The target is a BACON domain-containing protein from Prevotella sp.

Target sequence: MKWTSDRPGDPRKITATAEGGTYQLKCTNYGRPWIDNVTSQDTTIFGSSKEQDFRHIKYDWYDVLAKENTFYITLLPNTTGKERKLSIVVTAGDIFDHIEVTQNK

Starting nanobody, numbered sequentially along its chain: QVQLVETGGGLVQPGGSLKLSCAASGSTSSIYLMGWYRQAPGKQRELVATMSSDGGTYSEDSVKGRFTISRDNAKNTVYLQMNSLKPEDTAVYYCNARDKYDYYKQYWGQGTQVTVSS

Co-folded model of the target and the binder:
């Protein structure tokens, strides 16, 4: 899968501020990819879960939203005093990719 | 080690209904998600609807209220009831199954053609 964003470097590797906010990236070669799952620490939330969907996974400190080919990643402020990470698995069916988020302390 | 067989496709008039079936066989104990995808000519494959082993369901907005996914746990079979069919629903419909422990490990059926035309 191919990506673009308004940030320098690999769109799939996001370094977020401790204050959080919304980060976006766009898949340029698939029109309607979706969120398979999101992992933080030891907790994986699947889009197939009863309380989630493949276009919107919201849990704990993150909110991942897919609209058409654009993904929006919204983070709460990091008050833990430690760096924290998300791994977001996205798919267009038979192809998968990863978006990695590191939020600063 | 998992085989998926789709049935129930065909030609139907606009406003009509079809029910697709997908039977899973083989090493099915680790499958946590089954669902339906479709691909129209010249278009990318798109997600239609899924059902997880915990009974959770998902449907894309374009089919909500018209398509219903259901399951027979005893037969490892999922169904897609398609009502109020439109010409834009014309596609090959594929069954998909996903592994609980390795979500990159998935299985596809060969597909069944659905054609909505007057």
């Amino acid at each position: 899968m191919k990506w673009t964003s308004d940030r320098p470097g690999d769109p799939r590797k996001i370094t977020a501020t401790a204050e959080g906010g919304t980060y976006q990236l766009k898949c340029t070669n698939y029109g309607r990819p979706w969120i398979d799952n999101v992992t933080s620490q030891d907790t994986t939330i699947f889009g197939s879960s009863k309380e989630q969907d493949f276009r919107h996974i919201k849990y704990d400190w993150y909110d991942v939203l897919a609209k058409e080919n654009t993904f929006y990643i919204t983070l709460l402020p990091n008050t833990t005093g430690k760096e924290r990470k998300l791994s977001i698995v996205v798919t267009a069916g038979d192809i998968f990719d990863h978006i990695e988020v590191t939020q600063n302390k | 080690q998992v085989q998926l067989v789709e049935t129930g496709g065909g030609l139907v008039q606009p406003g009509g209904s079809l029910k697709l079936s997908c039977a899973a066989s083989g090493s099915t104990s680790s499958i946590y998600l089954m669902g339906w995808y479709r691909q129209a000519p010249g278009k990318q494959r798109e997600l239609v609807a899924t059902m997880s082993s915990d009974g959770g369901t998902y449907s894309e907005d374009s089919v909500k209220g018209r398509f219903t996914i259901s399951r027979d746990n005893a037969k490892n079979t999922v169904y897609l009831q398609m009502n109020s069919l439109k010409p834009e629903d014309t596609a090959v419909y594929y069954c998909n199954a996903r592994d609980k422990y390795d979500y990159y490990k998935q299985y596809w059926g060969q597909g069944t053609q659905v054609t909505v035309s007057s």

Every structure described here, like every gain, loss or lack of change, is computed rather than measured.

The first candidate carries G55A+G56A+Y58Q+R98I, and the predicted effect is that binding gets weaker than in the starting design, which remains the reference. In the binder's CDR2, G55 and G56 only graze the target loop around K50, while Y58 rests against target D53 and F54. In CDR3, R98 forms a salt bridge with target D36 and lies against target F96. Isoleucine cannot keep that charge pairing, but the candidate has no reliable pose, and no single mutation can be blamed.

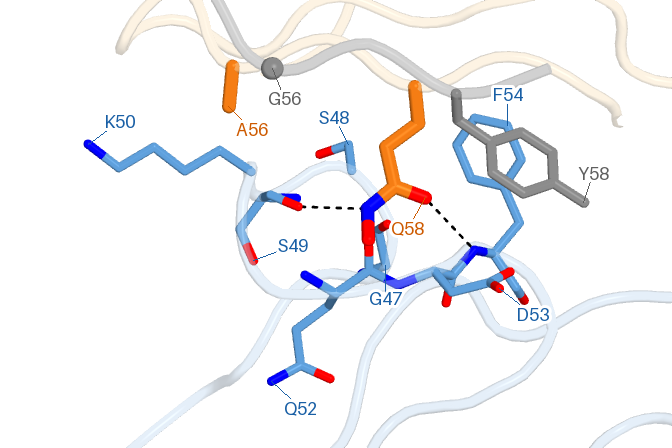
Y58Q and G56A beside target G47 to K50 and Q52 to F54, with old side chains gray, new ones orange and target residues blue. In every panel, a dashed line is a polar contact in that particular model; a bond that most other predictions lack is treated as absent in the text.

As a result of S52R+D54N+Y58F+Y103E, predicted affinity toward the target is lost. In the reference, binder S52 hydrogen bonds to the backbone of target S48, binder D54 touches target K50, and binder Y103 covers target V89. Arginine may be too large for the serine's place, and glutamate is a poor partner for valine, although the new contacts cannot be established.

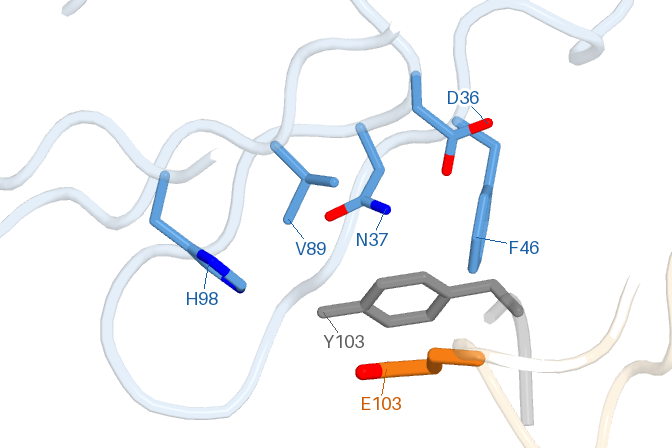
Y103E laid onto the reference pose, with target D36, F46, V89 and H98.

With S52P+Y58F, modelled binding suffers. Proline removes the hydroxyl available to the backbone of target S48 and constrains CDR2, while phenylalanine keeps the ring that faced target D53 and F54 but drops its hydroxyl. The complex is too uncertain to show which matters more.

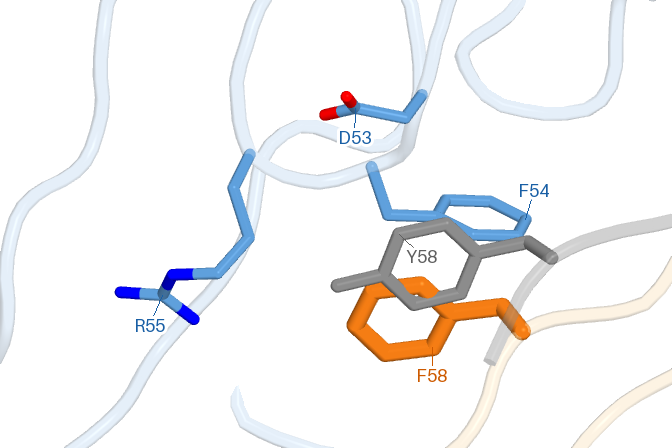
Y58F with target D53, F54 and R55.

The expected effect of R98F alone is that binding gets weaker. The binder's arginine offers both a charge to target D36 and a surface to target F96, and phenylalanine could supply only the surface. No dependable pose emerges, but the result suggests that the salt bridge is worth keeping.

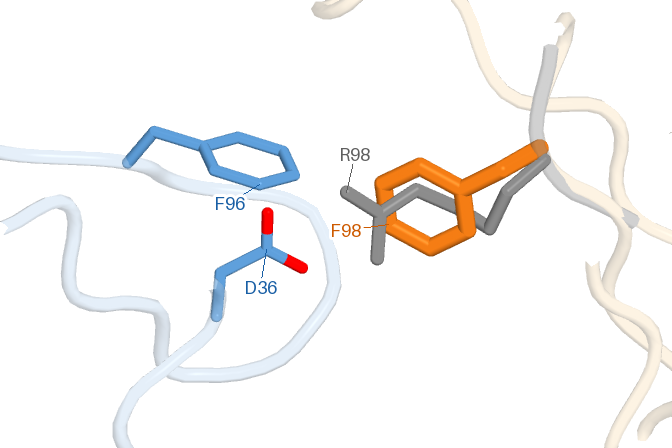
R98F superimposed on the reference pose, with target D36 and F96.

As a result of Y58I+R98F, computed affinity is lost. The charge facing target D36 is again absent, and a branched aliphatic side chain replaces the ring beside target F54. Isoleucine does not rescue R98F, and its own effect cannot be read from this poorly defined complex.

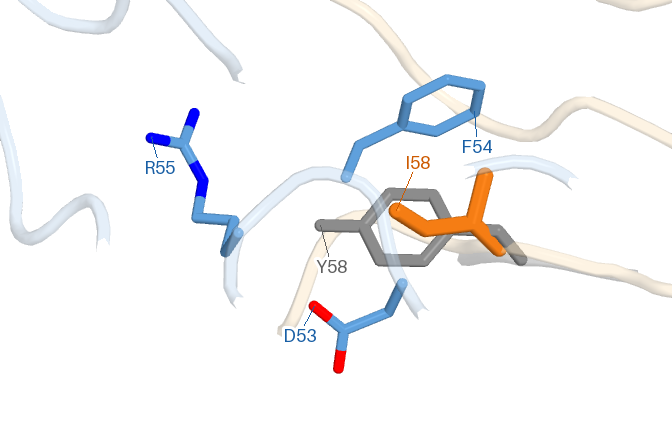
Y58I overlaid on the reference pose, with target D53, F54 and R55.

In the case of G56N, predicted binding is essentially unaffected. Where glycine only brushed target S48 and K50, asparagine settles against K50. Meanwhile, binder S52 loses its hydrogen bond and packing with target S48, so the gain and loss may cancel. The starting design remains the reference.

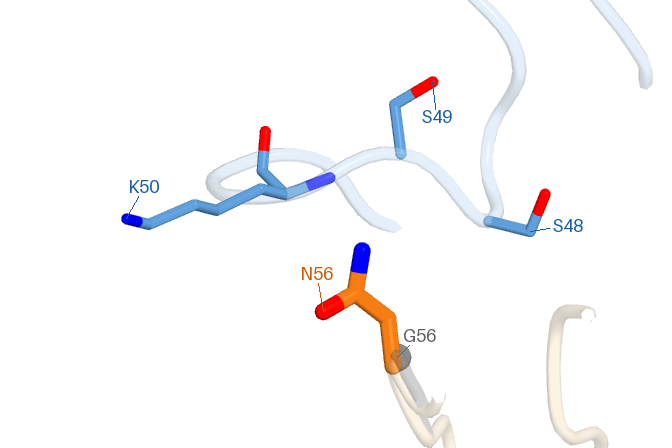
G56N with target S48, S49 and K50.

The predicted effect of L33I+R98G is that binding gets weaker. L33, in the binder's CDR1, lies against target S48, and isoleucine moves its branch point toward the backbone. Glycine removes the whole side chain that reached target D36 and F96. The pose is unresolved, but the decline agrees with the earlier replacements of R98.

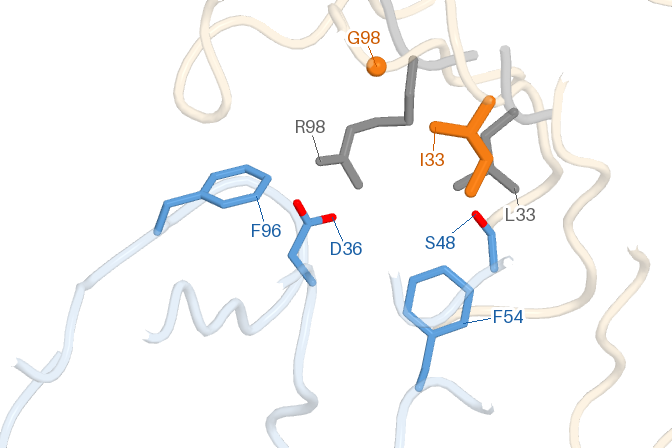
L33I and R98G with target D36, S48, F54 and F96.

As a result of Y32A+G56N+Y58L+Q106M, predicted affinity is gained, and this candidate becomes the reference. Binder N56 now hydrogen bonds to the backbone of target G47, S49 and Q52, and binder L58 lies against target W34 and F54. Binder M106 gives up glutamine's bond to the backbone of target G93 and rests on target D94 and F96, while binder A32 loses tyrosine's contact with target F46. In the framework, D61 gains a salt bridge with target R32. Since G56N alone was neutral, the smaller residue at 58 may help asparagine reach the loop, though the mutations are not separated here.

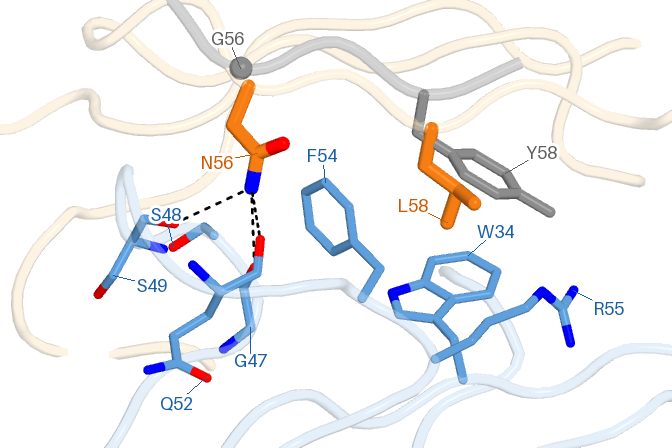
G56N and Y58L, the old binder laid onto the new pose, with target W34, G47, S49, Q52 and F54.

With S53R, modelled binding is about the same. Neither serine nor arginine at this CDR2 position holds a steady contact with the target. Binder Y37 loses its contact with target W34 at no evident cost, and the mutation is not retained.

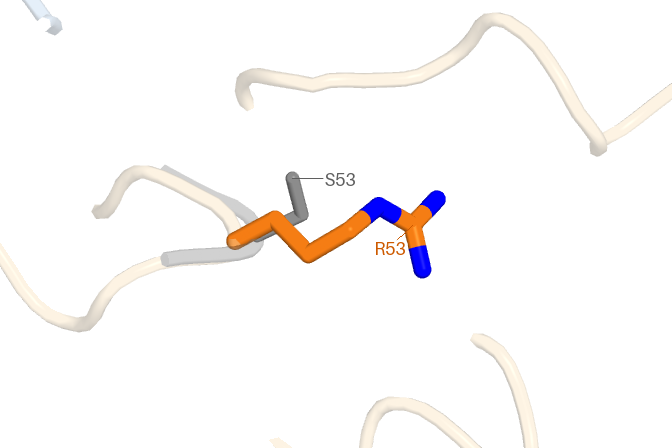
S53R, with no target residue near enough to draw.

The expected effect of S52A+L58V+Y103R+Y104N is that binding gets weaker. In the reference, binder Y103 and Y104 lie against target F96 and hydrogen bond to target H98, with Y103 also reaching target D36 and V89. The mutations remove these rings, shorten the side chain facing target W34 and F54, and delete the hydroxyl facing target S48. Any of these losses could contribute, as the candidate cannot be placed reliably.

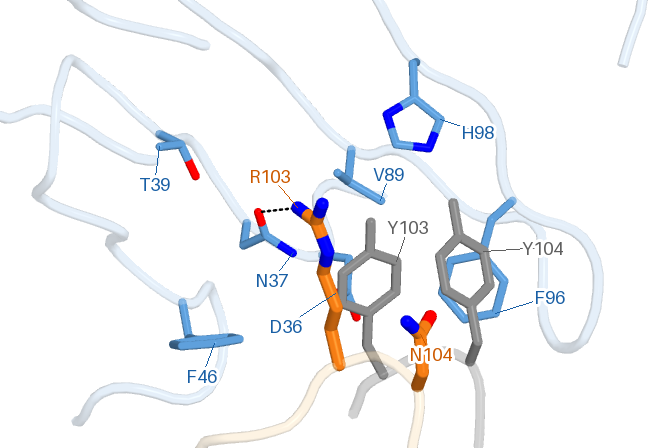
Y103R and Y104N with target D36, V89, F96 and H98.

As a result of T50E+T57V+R98V+Y104F, a great deal of predicted affinity is lost. Binder T50 rests on target F54, which binder T57 only skims, so glutamate would bring a charge to an aromatic surface. R98V forfeits the salt bridge to target D36, and Y104F removes a hydroxyl near target H98. These liabilities are inferred from the reference, since the candidate's own pose is uncertain.

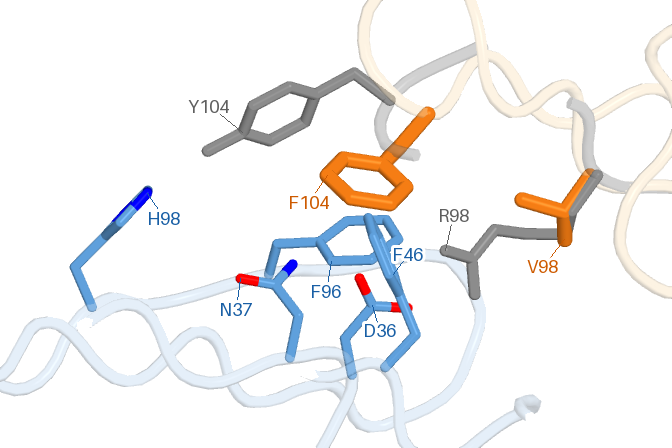
Y104F and R98V laid onto the reference pose, with target D36, F96 and H98.

In the case of M106R, computed binding improves, giving a new reference. The arginine in CDR3 keeps methionine's contact with target F96 and adds a salt bridge to target D94. A long side chain with a positive tip appears well suited to an aromatic ring beside an acid. Elsewhere, binder Y101 meets target F46, while binder R98 slips off target F96.

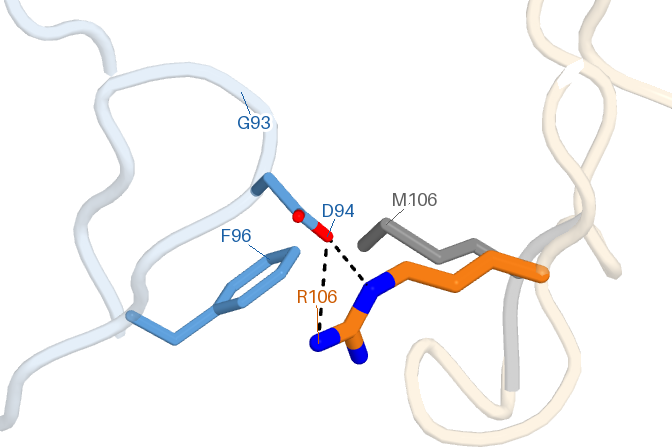
M106R with target G93, D94 and F96.

The predicted effect of N56V is that binding gets weaker. Valine still touches target S48 and F54 and also reaches target K50, but the hydrogen bonds to the backbone of target G47, S49 and Q52 disappear. Packing apparently cannot substitute for an amide that satisfies the loop's exposed peptide groups, and N56 stays.

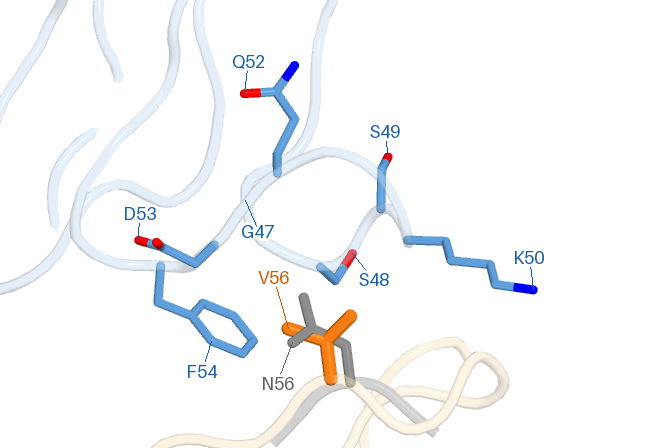
N56V with target G47, S48, S49, K50, Q52 and F54.

As a result of L58Y, modelled affinity falls sharply. Leucine contacts target W34, F54 and R55, whereas the restored tyrosine lies against target D53 and F54, and the pose shifts. Binder S52 parts from target S48, and binder Y37 from target G93. New salt bridges, from binder R45 to target D94 and binder E46 to target R32, do not compensate. The larger ring probably does not fit the arrangement that leucine allows.

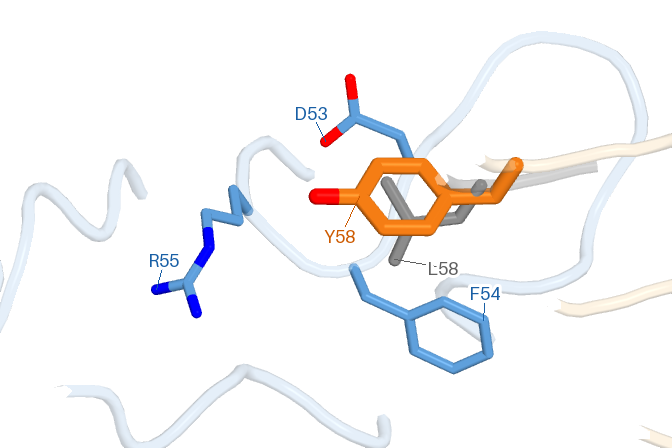
L58Y, the old binder laid onto the new pose, with target D53, F54 and R55.

With A32Y, predicted binding improves, and the reversion enters the reference. Alanine has no lasting contact, but tyrosine lies against target S48 and hydrogen bonds to its backbone, a different role from its original contact with target F46. Binder K100 now meets that phenylalanine, and binder R98 regains target F96. A mutation inherited from a successful group, as Y32A was, need not be helpful itself.

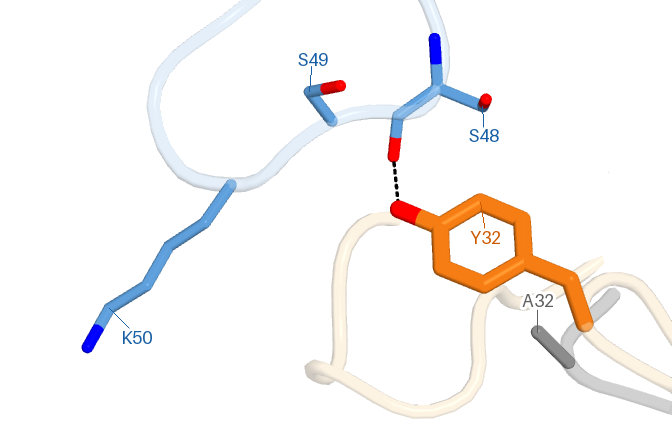
A32Y with target S48, S49 and K50.

The expected effect of S53R+Y104H is that binding gets stronger, and both mutations are carried forward. Neither position has a steady target contact before or after, binder Y104 having by now lost its earlier hold on target F96 and H98. The contacts therefore do not explain the gain. S53R was neutral in an earlier reference, but Y104H is not tested alone.

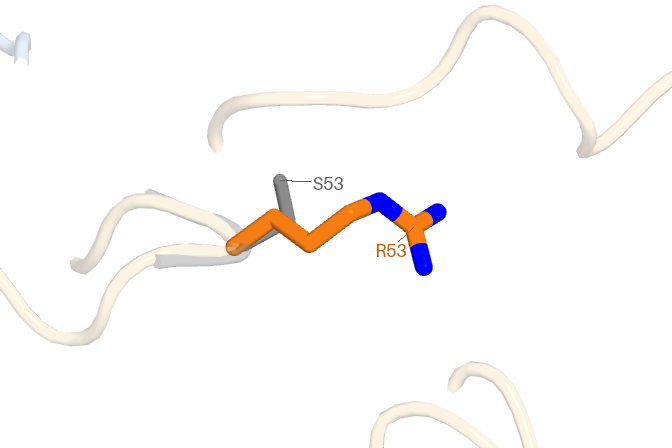
S53R, with no target residue within drawing range.

As a result of Y32Q+N56I+L58Y+Y103W, much of the computed affinity is lost. Isoleucine cannot reproduce the bonds from binder N56 to the target backbone, and tyrosine at 58 was already costly alone. The other mutations replace the ring on target S48 and enlarge the one on target V89 and F96. No trustworthy pose is available to apportion the damage.

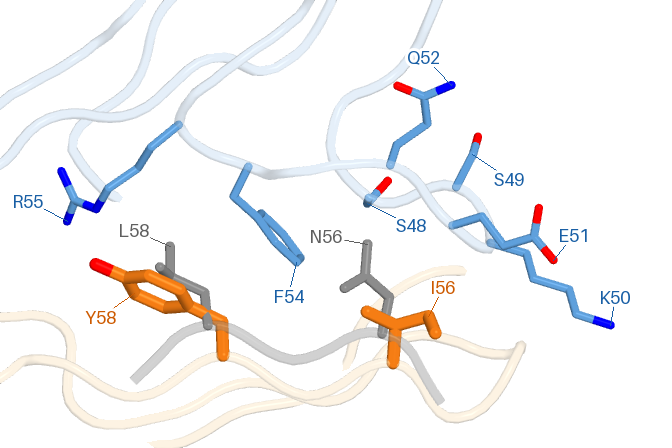
N56I and L58Y overlaid on the reference pose, with target S48, S49, Q52, F54 and R55.

In the case of S52A+N56T+L58R+Y101L, predicted binding suffers badly. Alanine lacks the hydroxyl facing target S48, and threonine is probably too short to reproduce asparagine's backbone bonds. Arginine brings a charge toward target W34, F54 and R55, and leucine replaces the ring on target F46. With the complex ill defined, each remains only a possible cause.

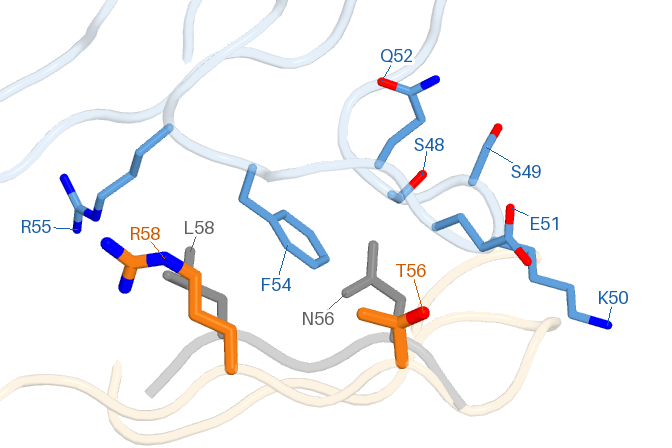
N56T and L58R superimposed on the reference pose, with target S48, S49, Q52, F54 and R55.

The predicted effect of N56G+K100M+Y103R+R106Q is that binding gets far weaker. The binder gives up the amide that holds the target loop, the lysine amine near target S49, the ring on target V89 and F96, and the charge paired with target D94. The candidate finds no convincing pose, plausibly because CDR2 and CDR3 lose their anchors together.

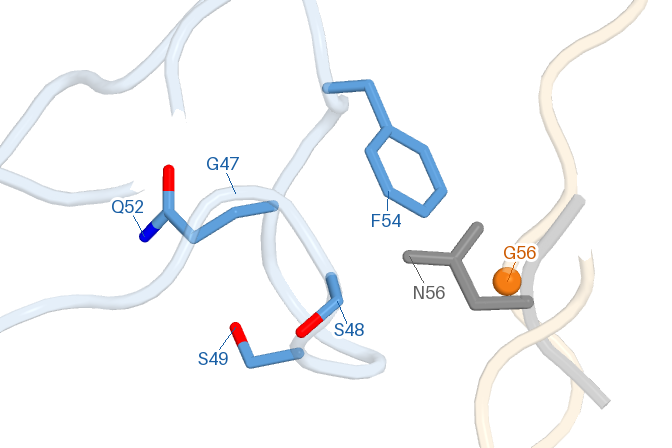
N56G with target G47, S48, S49, Q52 and F54.

The best design is the reference established by S53R+Y104H. It differs from the start by S53R+G56N+Y58L+Y104H+Q106R, has a confidently modelled interface, and is predicted to bind far better.

Final sequence: QVQLVETGGGLVQPGGSLKLSCAASGSTSSIYLMGWYRQAPGKQRELVATMSRDGNTLSEDSVKGRFTISRDNAKNTVYLQMNSLKPEDTAVYYCNARDKYDYHKRYWGQGTQVTVSS

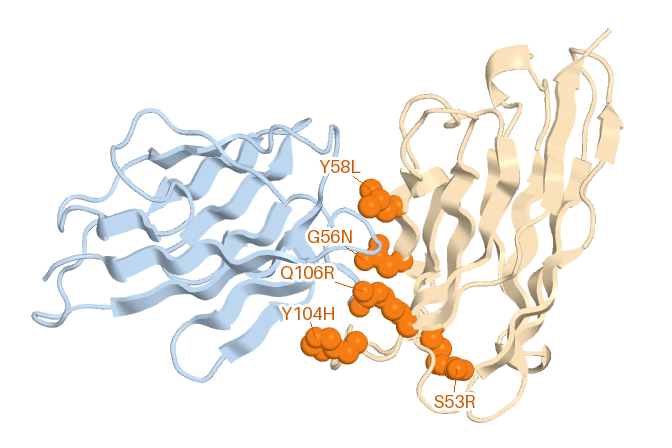
The whole final complex, with the target pale blue, the binder pale orange and side chains that differ from the start as orange spheres.

The predictions favor a binder that offers hydrogen bonds to the backbone of the target loop from G47 to Q52. Asparagine at binder position 56 is central to this, supported by Y32 and S52. Next to it, they favor leucine at binder position 58 against target W34 and F54, an aromatic patch also covered by binder Y37, L47 and T50.

Around target F96, they favor arginines at binder positions 98 and 106, each combining packing with a salt bridge, to target D36 and D94 respectively. Binder Y103 on target V89 and H98, binder K100 and Y101 on target F46, and the framework acids E60 and D61 facing target R32 extend the interface, although none is tested alone.

The changes to avoid, on these predictions, are a hydrophobic replacement for binder N56, a return to tyrosine at 58, and loss of the positive charge at 98 or 106. Added packing or new salt bridges are not expected to help when they come at the cost of the hydrogen bonds to the target loop.